Side-chain chemistry of a minibinder directed at SixA

A protein surface made largely of strands and loops asks a helical binder to reconcile several kinds of chemistry. At this site on the phosphohistidine phosphatase SixA from Cytophagales, aromatic and aliphatic side chains lie among charged groups and exposed backbone. A binder must cover the nonpolar surface while compensating any polar groups that it deprives of water.

The target sequence is: MAKTLFLARHAQAMEKQPGETDFDRQLNSKGLQNSTRMGMNFSNKDMQFDIIISSPAERARSTATLIAEQLKYDTSKIHLNPEIYEASVRTLLQVVNQLKDEWNTVLLVAHNPTVSYLAEYLTKWEIGDMTTCGVVQIEFNFDKWSMLSEGTGTFMSYEYPDLLNF

The starting minibinder, of 71 residues, is: QEALRRARRVIRRPFLHLNPSEEKFAEEDRELRRRFSRILQSGGNYDPEEFERLLAEVKQFIKDYEEDQRQ

Co-folded model of the target and the binder:
């Protein structure tokens, strides 16, 4: 019943367009391609998430949706959590601490710098600024999301689109 | 201490980006990451000789994996 958290930074977005809010900024063509490629990467590894959780910001929602499509994950079941948008590290940790314990493998799509800071907080590994569409995998030796705290996770992988350019 | 921290960071960078999916490498990879994480999370309370052995094991693992991928 180990918990596994996949922390993803949304894929590359367009600059804000006239009349558009930051919330509504969309993925650019590279972001669309890279989201699909990351989803294919997970599919090729037979990855299955119990739940995909995302910031509702368009660029994060779209990243999550494209990954889900490659996994044949029902996109209507993607959990949008408004607290992730513009979250502090403390708030993002709270989102993770409140995950249902019946979920053992979770993908969380969020924003920099906060997602990178959370990954470093949980693992104590020096990961640096995560790339767009980068995903960090963290394992925990317990069965309660509420127990996630500083240095409780084992860093398992950090994958990103350029690494997948075979 | 600073030399060890620098060596640790150098080794972690290559190991940071490695993600073997093949079963013959996957379990050793996980175990090396667990050992490395325990050292990082020890607050400095670790055996320096064990850390040096771990660094050597990680370097050898990376080398073996990369050679296997070239075949």
């Amino acid at each position: 019943m180990a918990k596994t958290l996949f922390l993803a930074r949304h894929a590359q977005a367009m600059e804000k367009q006239p009349g558009e809010t930051d919330f509504d900024r969309q993925l650019n063509s590279k972001g669309l391609q890279n989201s699909t490629r990351m989803g294919m990467n997970f599919s090729n590894k037979d990855m299955q998430f119990d739940i995909i959780i995302s910031s509702p910001a368009e660029r994060a929602r779209s990243t999550a949706t494209l990954i889900a499509e490659q996994l044949k994950y029902d996109t209507s079941k993607i959990h949008l959590n408004p607290e992730i948008y513009e979250a502090s590290v403390r708030t993002l940790l709270q989102v993770v601490n409140q995950l249902k314990d019946e979920w053992n493998t979770v993908l969380l799509v969020a924003h920099n710098p906060t997602v990178s800071y959370l990954a470093e907080y949980l693992t104590k590994w020096e990961i640096g600024d995560m790339t767009t569409c980068g995903v960090v995998q963290i394992e925990f030796n317990f069965d309660k999301w509420s127990m996630l705290s500083e240095g409780t996770g084992t860093f398992m992988s950090y994958e990103y689109p350029d690494l997948l350019n075979f | 201490q600073e030399a060890l921290r620098r060596a640790r960071r150098v080794i972690r960078r290559p190991f940071l980006h490695l993600n073997p999916s093949e079963e013959k490498f996957a379990e050793e990879d996980r175990e090396l990451r667990r050992r490395f994480s325990r050292i990082l999370q020890s607050g400095g309370n670790y055996d320096p000789e064990e850390f040096e052995r771990l660094l050597a094991e990680v370097k050898q693992f990376i080398k073996d994996y990369e050679e296997d991928q070239r075949q």

All structures and binding effects are computed, with a model's score for the interface standing in for measurement. Initially, helix 1 of the binder meets the target's W125, E126, I127 and F155, the following loop reaches target Y158 and Y160, and helix 2 lies across target residues 123 to 125 and 151 to 156. Each design is compared with the parent sequence, meaning the best sequence so far.

The first edit, R30T in helix 2, is predicted to diminish binding greatly. Binder R30 rests against target M156, whereas the threonine design has no reliable placement. A short, branched residue probably cannot replace the long aliphatic stem of arginine against methionine.

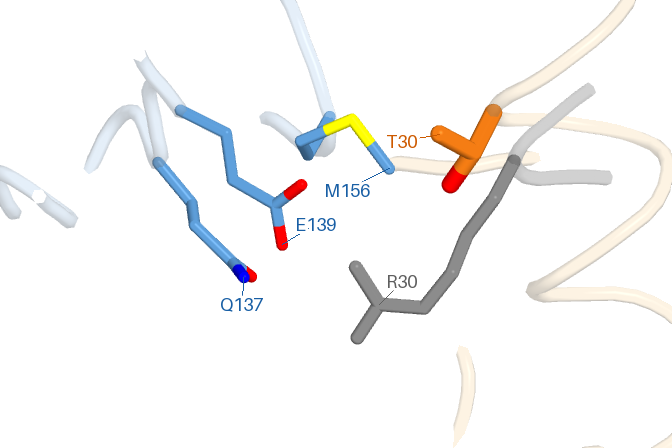
R30T is overlaid on the parent pose, with the old side chain in gray, the new in orange, and target Q137, E139 and M156 in blue. Here and below, any dashes link polar atoms that lie close in one sampled model; a bond that most other predictions lack is treated as absent in the text.

For R33E, one turn along, the predicted effect is strongly negative. Binder R33 also leans on target M156, and with glutamate the pose becomes uncertain. The edit both shortens the side chain and reverses its charge, and either change could be responsible.

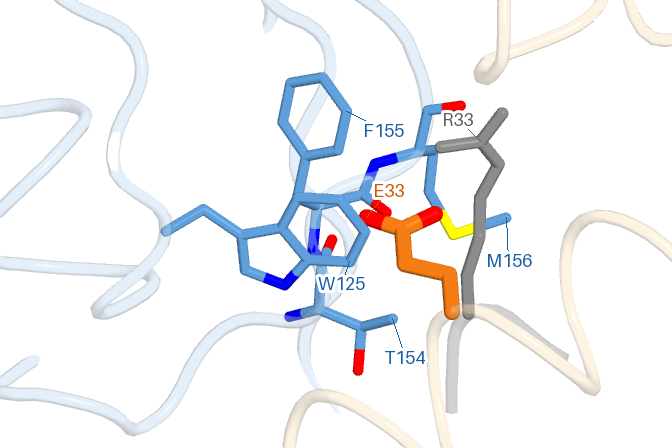
R33E is overlaid on the parent pose near target W125, F155 and M156.

The loop edit N19Y is far inferior by the score. Binder N19 only grazes target S157 and E159, yet tyrosine leaves the model unable to settle on a complex. Those light contacts explain little, although the ring may be too bulky here.

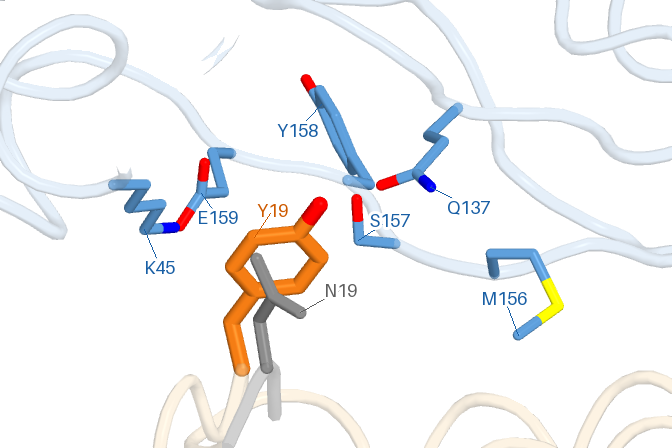
N19Y is superimposed on the parent pose beside target S157, Y158 and E159.

Introducing R13P into helix 1 is predicted to diminish binding sharply. Binder R13 has no consistent partner on the target, so the loss of a dependable pose is probably indirect. Proline lacks a backbone amide hydrogen and may distort the helix that presents the neighbouring interface residues.

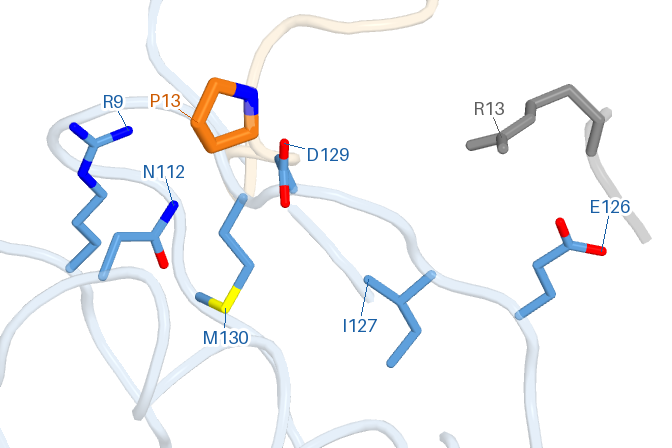
R13P is laid onto the parent pose, with target E126, I127, D129 and M130.

The Q41A design is inferior by the score. From helix 2, binder Q41 hydrogen-bonds to the target backbone at T123, G151 and G153 and lies against target K124 and G151. Alanine merely brushes G151, suggesting that this position needs the reach and polar tip of glutamine.

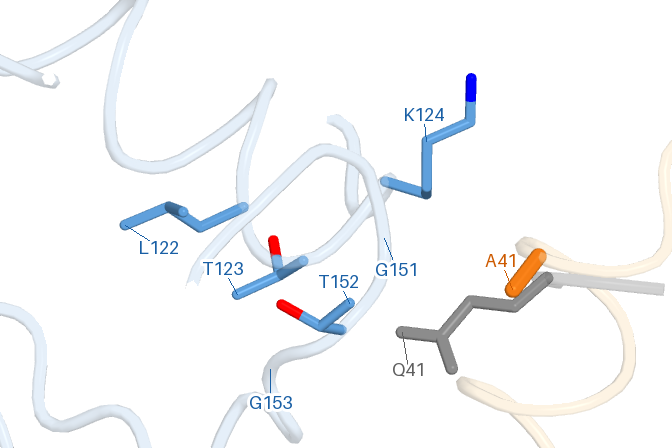
Q41A is shown with target T123, K124, G151 and G153.

The edit R12Q in helix 1 is predicted to boost binding greatly. Binder R12 contacts target E126 and forms a salt bridge with it, whereas glutamine bonds to the backbone of E126 and lies against target W125. An exposed ion pair competes with water, and a backbone hydrogen bond supported by packing may locate the helix more precisely. R12Q is carried into the parent sequence.

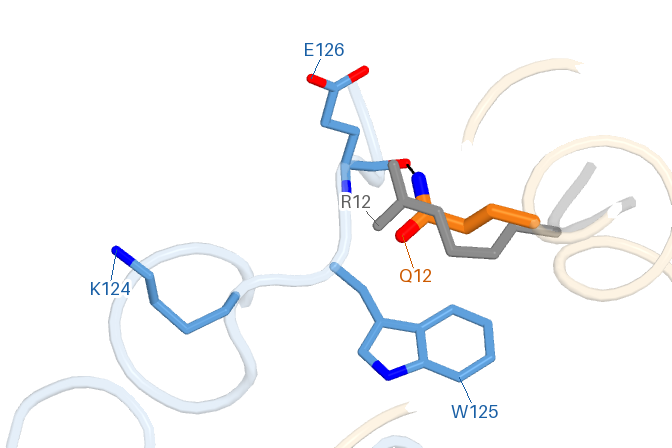
R12Q appears beside target K124, W125 and E126.

On this background, R33V has a strongly negative predicted effect. Binder R33 now reaches from helix 2 to target F155 and M156 and hydrogen-bonds to the M156 backbone. Valine yields no trustworthy pose, plausibly because it offers neither that reach nor a side-chain donor.

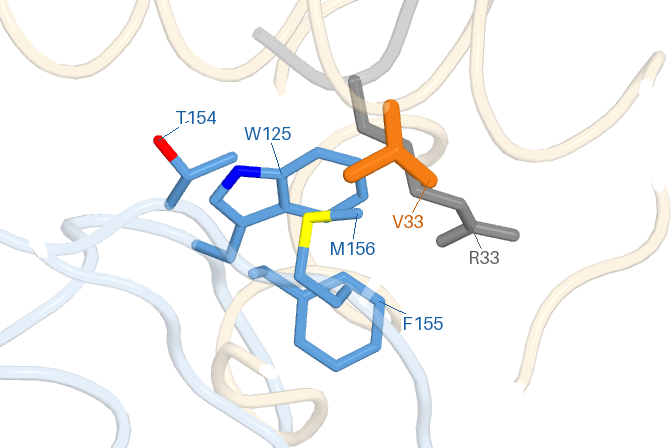
R33V is overlaid on the parent pose with target T154, F155 and M156.

Also in helix 2, S37N is predicted to diminish binding substantially. Binder S37 sits against target T154, and the asparagine design cannot be placed with confidence. Since both side chains are polar, the added volume is a likely cause.

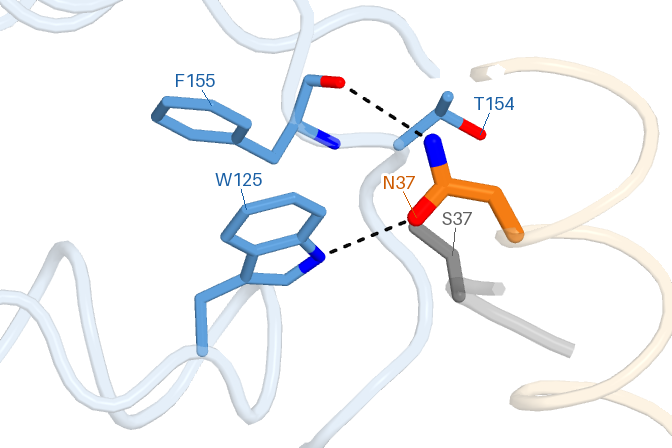
S37N is drawn with target W125, T154 and F155.

The F15L design is superior by the score. Phenylalanine and leucine at this helix 1 position both contact target W125, but with leucine, binder Q12 gains a hydrogen bond to the backbone of target K124. The smaller hydrophobic residue may let the helix settle closer to the target loop. F15L joins R12Q in the parent sequence.

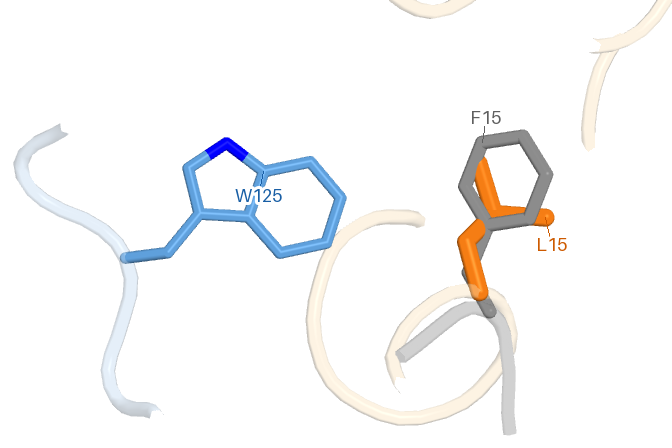
F15L is shown against target W125.

At the adjacent position, the predicted effect of L16F is strongly negative. Binder L16 nestles against target I127 and F155. Phenylalanine keeps both partners and adds target Y158, but the bond from binder Q12 to the target K124 backbone disappears. The larger ring may therefore gain its extra contact at the expense of the fit nearby.

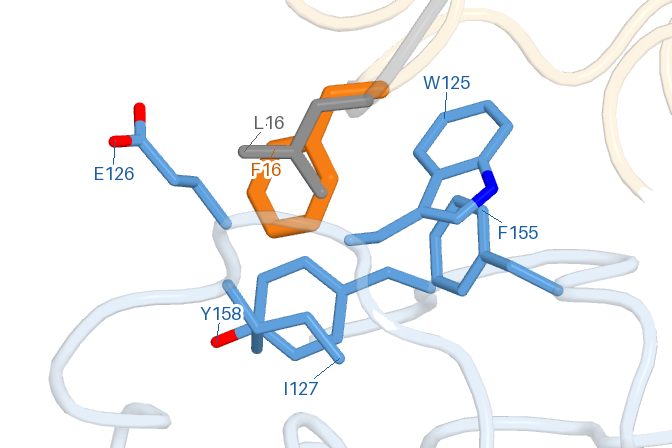
L16F is shown among target I127, F155 and Y158.

The edit I11N, also in helix 1, is predicted to diminish binding severely. Binder I11 lies against target W125, and asparagine gives no well-defined complex. A polar amide is presumably a poor substitute for a hydrocarbon side chain in covering the indole ring.

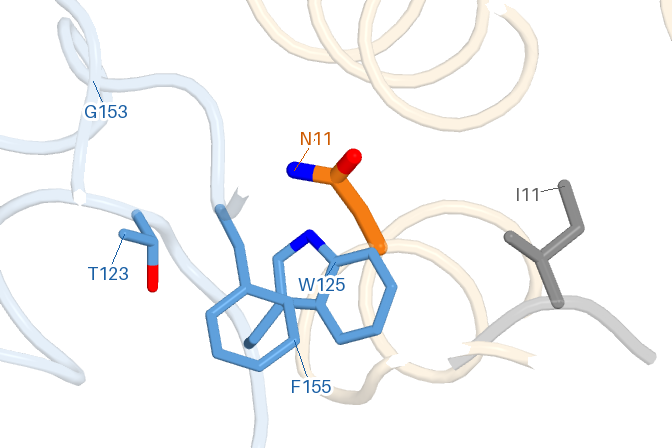
I11N is superimposed on the parent pose near target T123, W125 and F155.

With R34Y in helix 2, the design is far inferior by the score. The salt bridge between binder R34 and target E139 gives way to glancing tyrosine contacts with target N141 and T154. The binder shifts, its Q12 loses the bond to the target K124 backbone, and its N19 leaves target L163. The ion pair appears to help set the orientation of the whole binder.

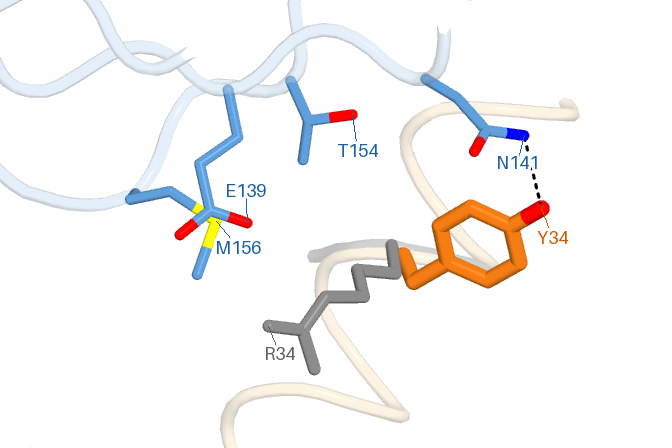
R34Y appears with target E139, N141 and T154.

For L16H, the predicted effect is large and negative. Leucine's packing against target I127 and F155 is replaced by an uncertain pose. Histidine is more polar than leucine, but it also shares a flat, rigid ring with phenylalanine, so the two results together suggest a preference for an aliphatic shape at this helix 1 position.

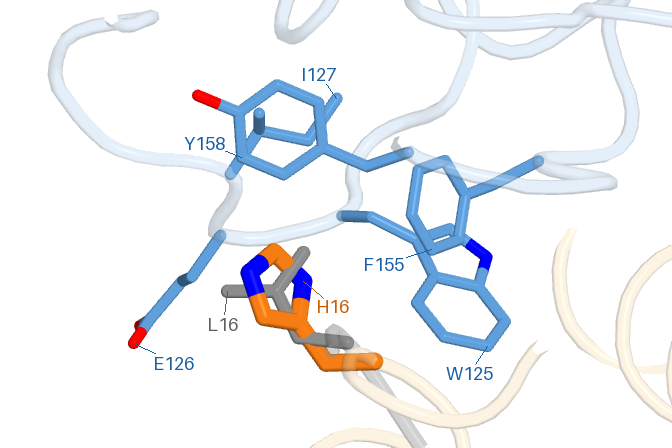
L16H is drawn beside target I127, F155 and Y158.

The edit R8Q leaves predicted binding essentially unchanged. Binder R8, in helix 1, lies against target E126 in a salt bridge, while glutamine scarcely reaches that residue. This ion pair seems to contribute little, perhaps because water solvates both charges about as well. The parent sequence retains R8.

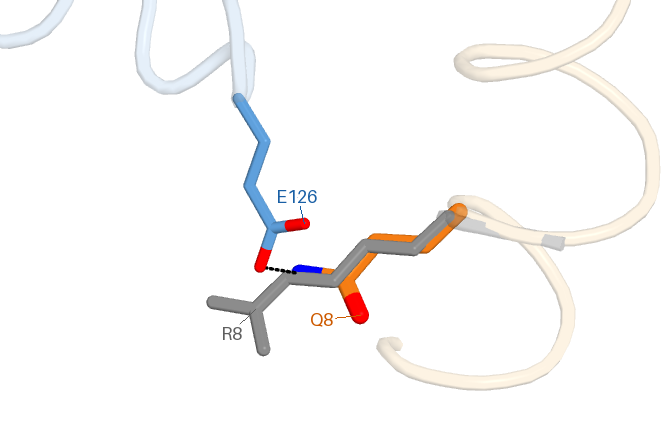
R8Q is shown next to target E126.

S37M is predicted to diminish binding greatly. In the present parent sequence, binder S37 both touches and hydrogen-bonds to target T154, and methionine produces no dependable pose. Loss of the hydroxyl may matter, and, as with asparagine, the larger residue probably crowds a close approach between helix 2 and the target strand.

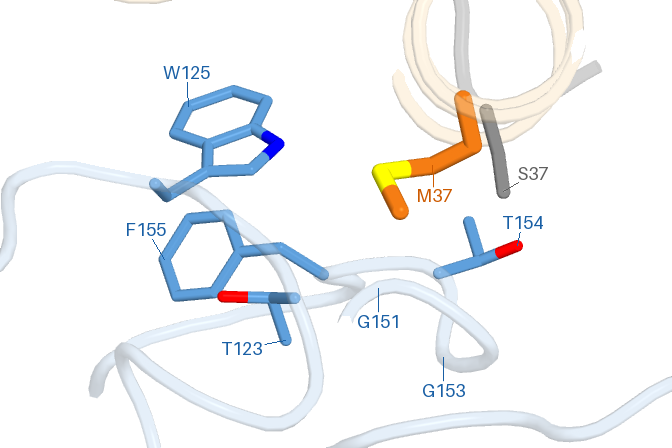
S37M is laid onto the parent pose among target W125, G153, T154 and F155.

The R33T design is far inferior by the score. Binder R33 lies across target F155 and M156, and with threonine the binding mode is unresolved. A neutral polar residue thus fares poorly too, which points to the missing length of arginine as a common factor.

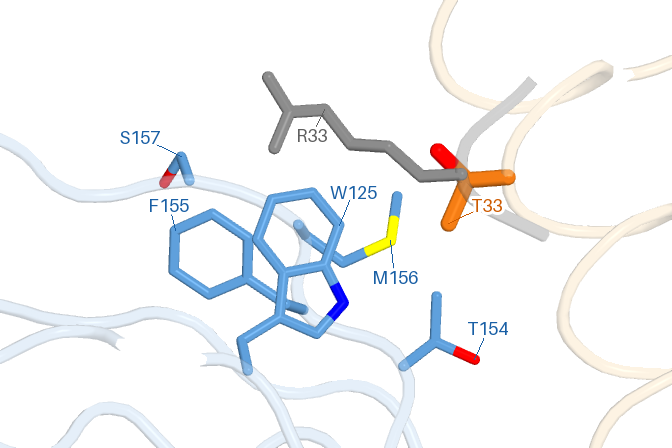
R33T is overlaid on the parent pose beside target F155, M156 and S157.

When R33V is made in the parent sequence that now includes F15L, the predicted effect is again strongly negative, and no reliable pose emerges. Here binder R33 contacts target F155 and M156 without its earlier backbone hydrogen bond. Its value therefore seems to extend beyond that bond, to a reach that a compact hydrophobic residue cannot supply.

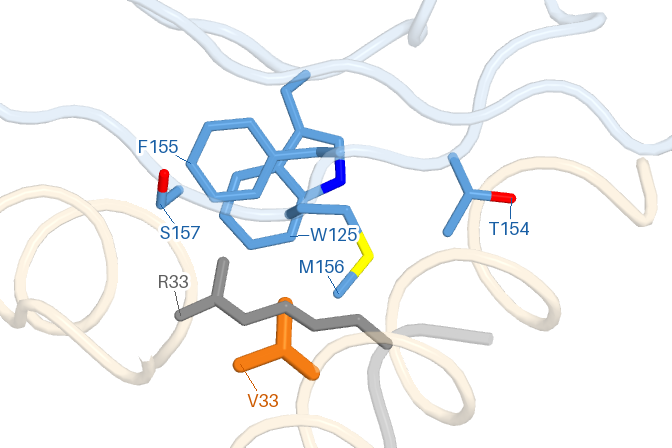
R33V is shown with target W125, F155 and M156.

In the binder loop, N19E is predicted to diminish binding sharply. Binder N19 now hydrogen-bonds to the backbone of target Y158 and touches target L163. Glutamate keeps the L163 contact and forms a salt bridge with target K45, but gives up the backbone bond and presses against the like-charged target E159. Elsewhere, binder R8 gains a bond to the target K124 backbone, and binder Q12 and R33 gain contacts with target E126 and W125, respectively. Hydrogen bonds are lost from binder Q12 and Q41 to the target backbone at K124 and T152, and from binder S37 to target T154. Repulsion and these losses probably outweigh the gains, and both replacements of N19 are consistent with a need for a small amide.

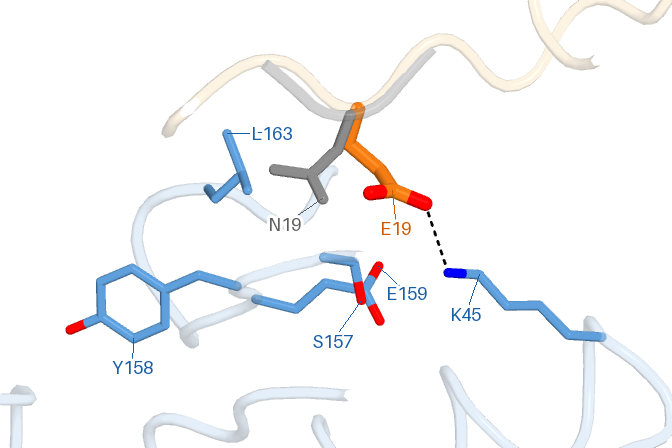
N19E appears among target K45, Y158, E159 and L163.

The predicted effect of Q41R is strongly negative. In the parent sequence, binder Q41 rests on target T152 and bonds to its backbone. Arginine only skims target G151, the pose moves, and binder N19 parts from target L163. Taken with the alanine result, this suggests that glutamine has the length to span the gap from helix 2 to the target backbone without overshooting.

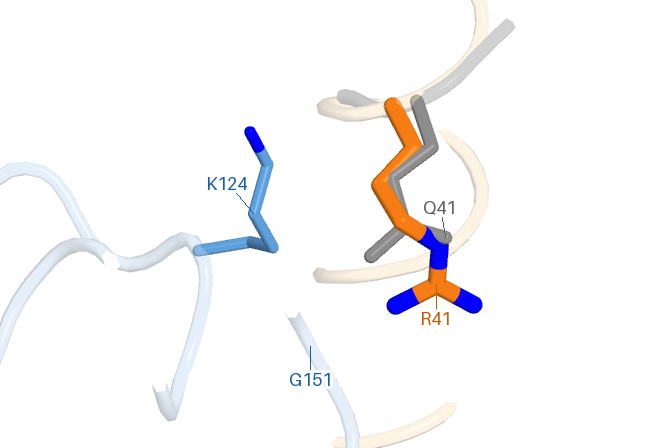
Q41R is shown near target K124 and G151, with the parent binder laid onto the new pose.

The best design overall carries R12Q and F15L. It is far superior to the starting design by the score, and its interface is predicted with confidence.

Its sequence is: QEALRRARRVIQRPLLHLNPSEEKFAEEDRELRRRFSRILQSGGNYDPEEFERLLAEVKQFIKDYEEDQRQ

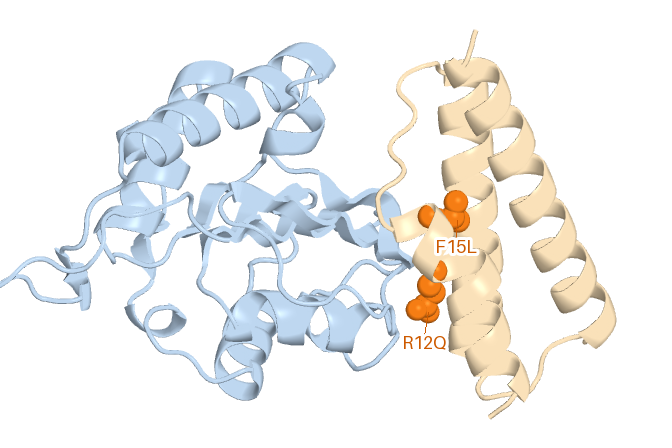
The final complex is shown with the target in pale blue, the binder in pale orange, and the side chains changed by R12Q and F15L as orange spheres.

The predictions favor a binder that covers the target's hydrophobic residues with closely fitted side chains and bonds to its backbone through neutral amides. On helix 1, this means aliphatic I11 and L15 against target W125, L16 against target I127 and F155, and Q12 at the backbone of target K124 and E126. In the binder loop, the small amide of N19 suits the target Y158 backbone, while H17 contacts target Y158 and Y160 but remains untested. Helix 2 calls for the long side chains of R30 and R33 over target M156, the positive charge of R34 beside target E139, a small S37 against target T154, and Q41 at the target backbone around T152.

The predictions disfavor shortening the arginines that cover target M156, placing rings at binder position 16, enlarging positions 19 or 37, making position 11 polar, exchanging Q41 for a much shorter or a longer residue, and putting proline at position 13. Charge pairing depends on its location: the salt bridge to target E139 appears important, those to target E126 appear dispensable, and an acidic side chain beside target E159 is expected to be unfavorable.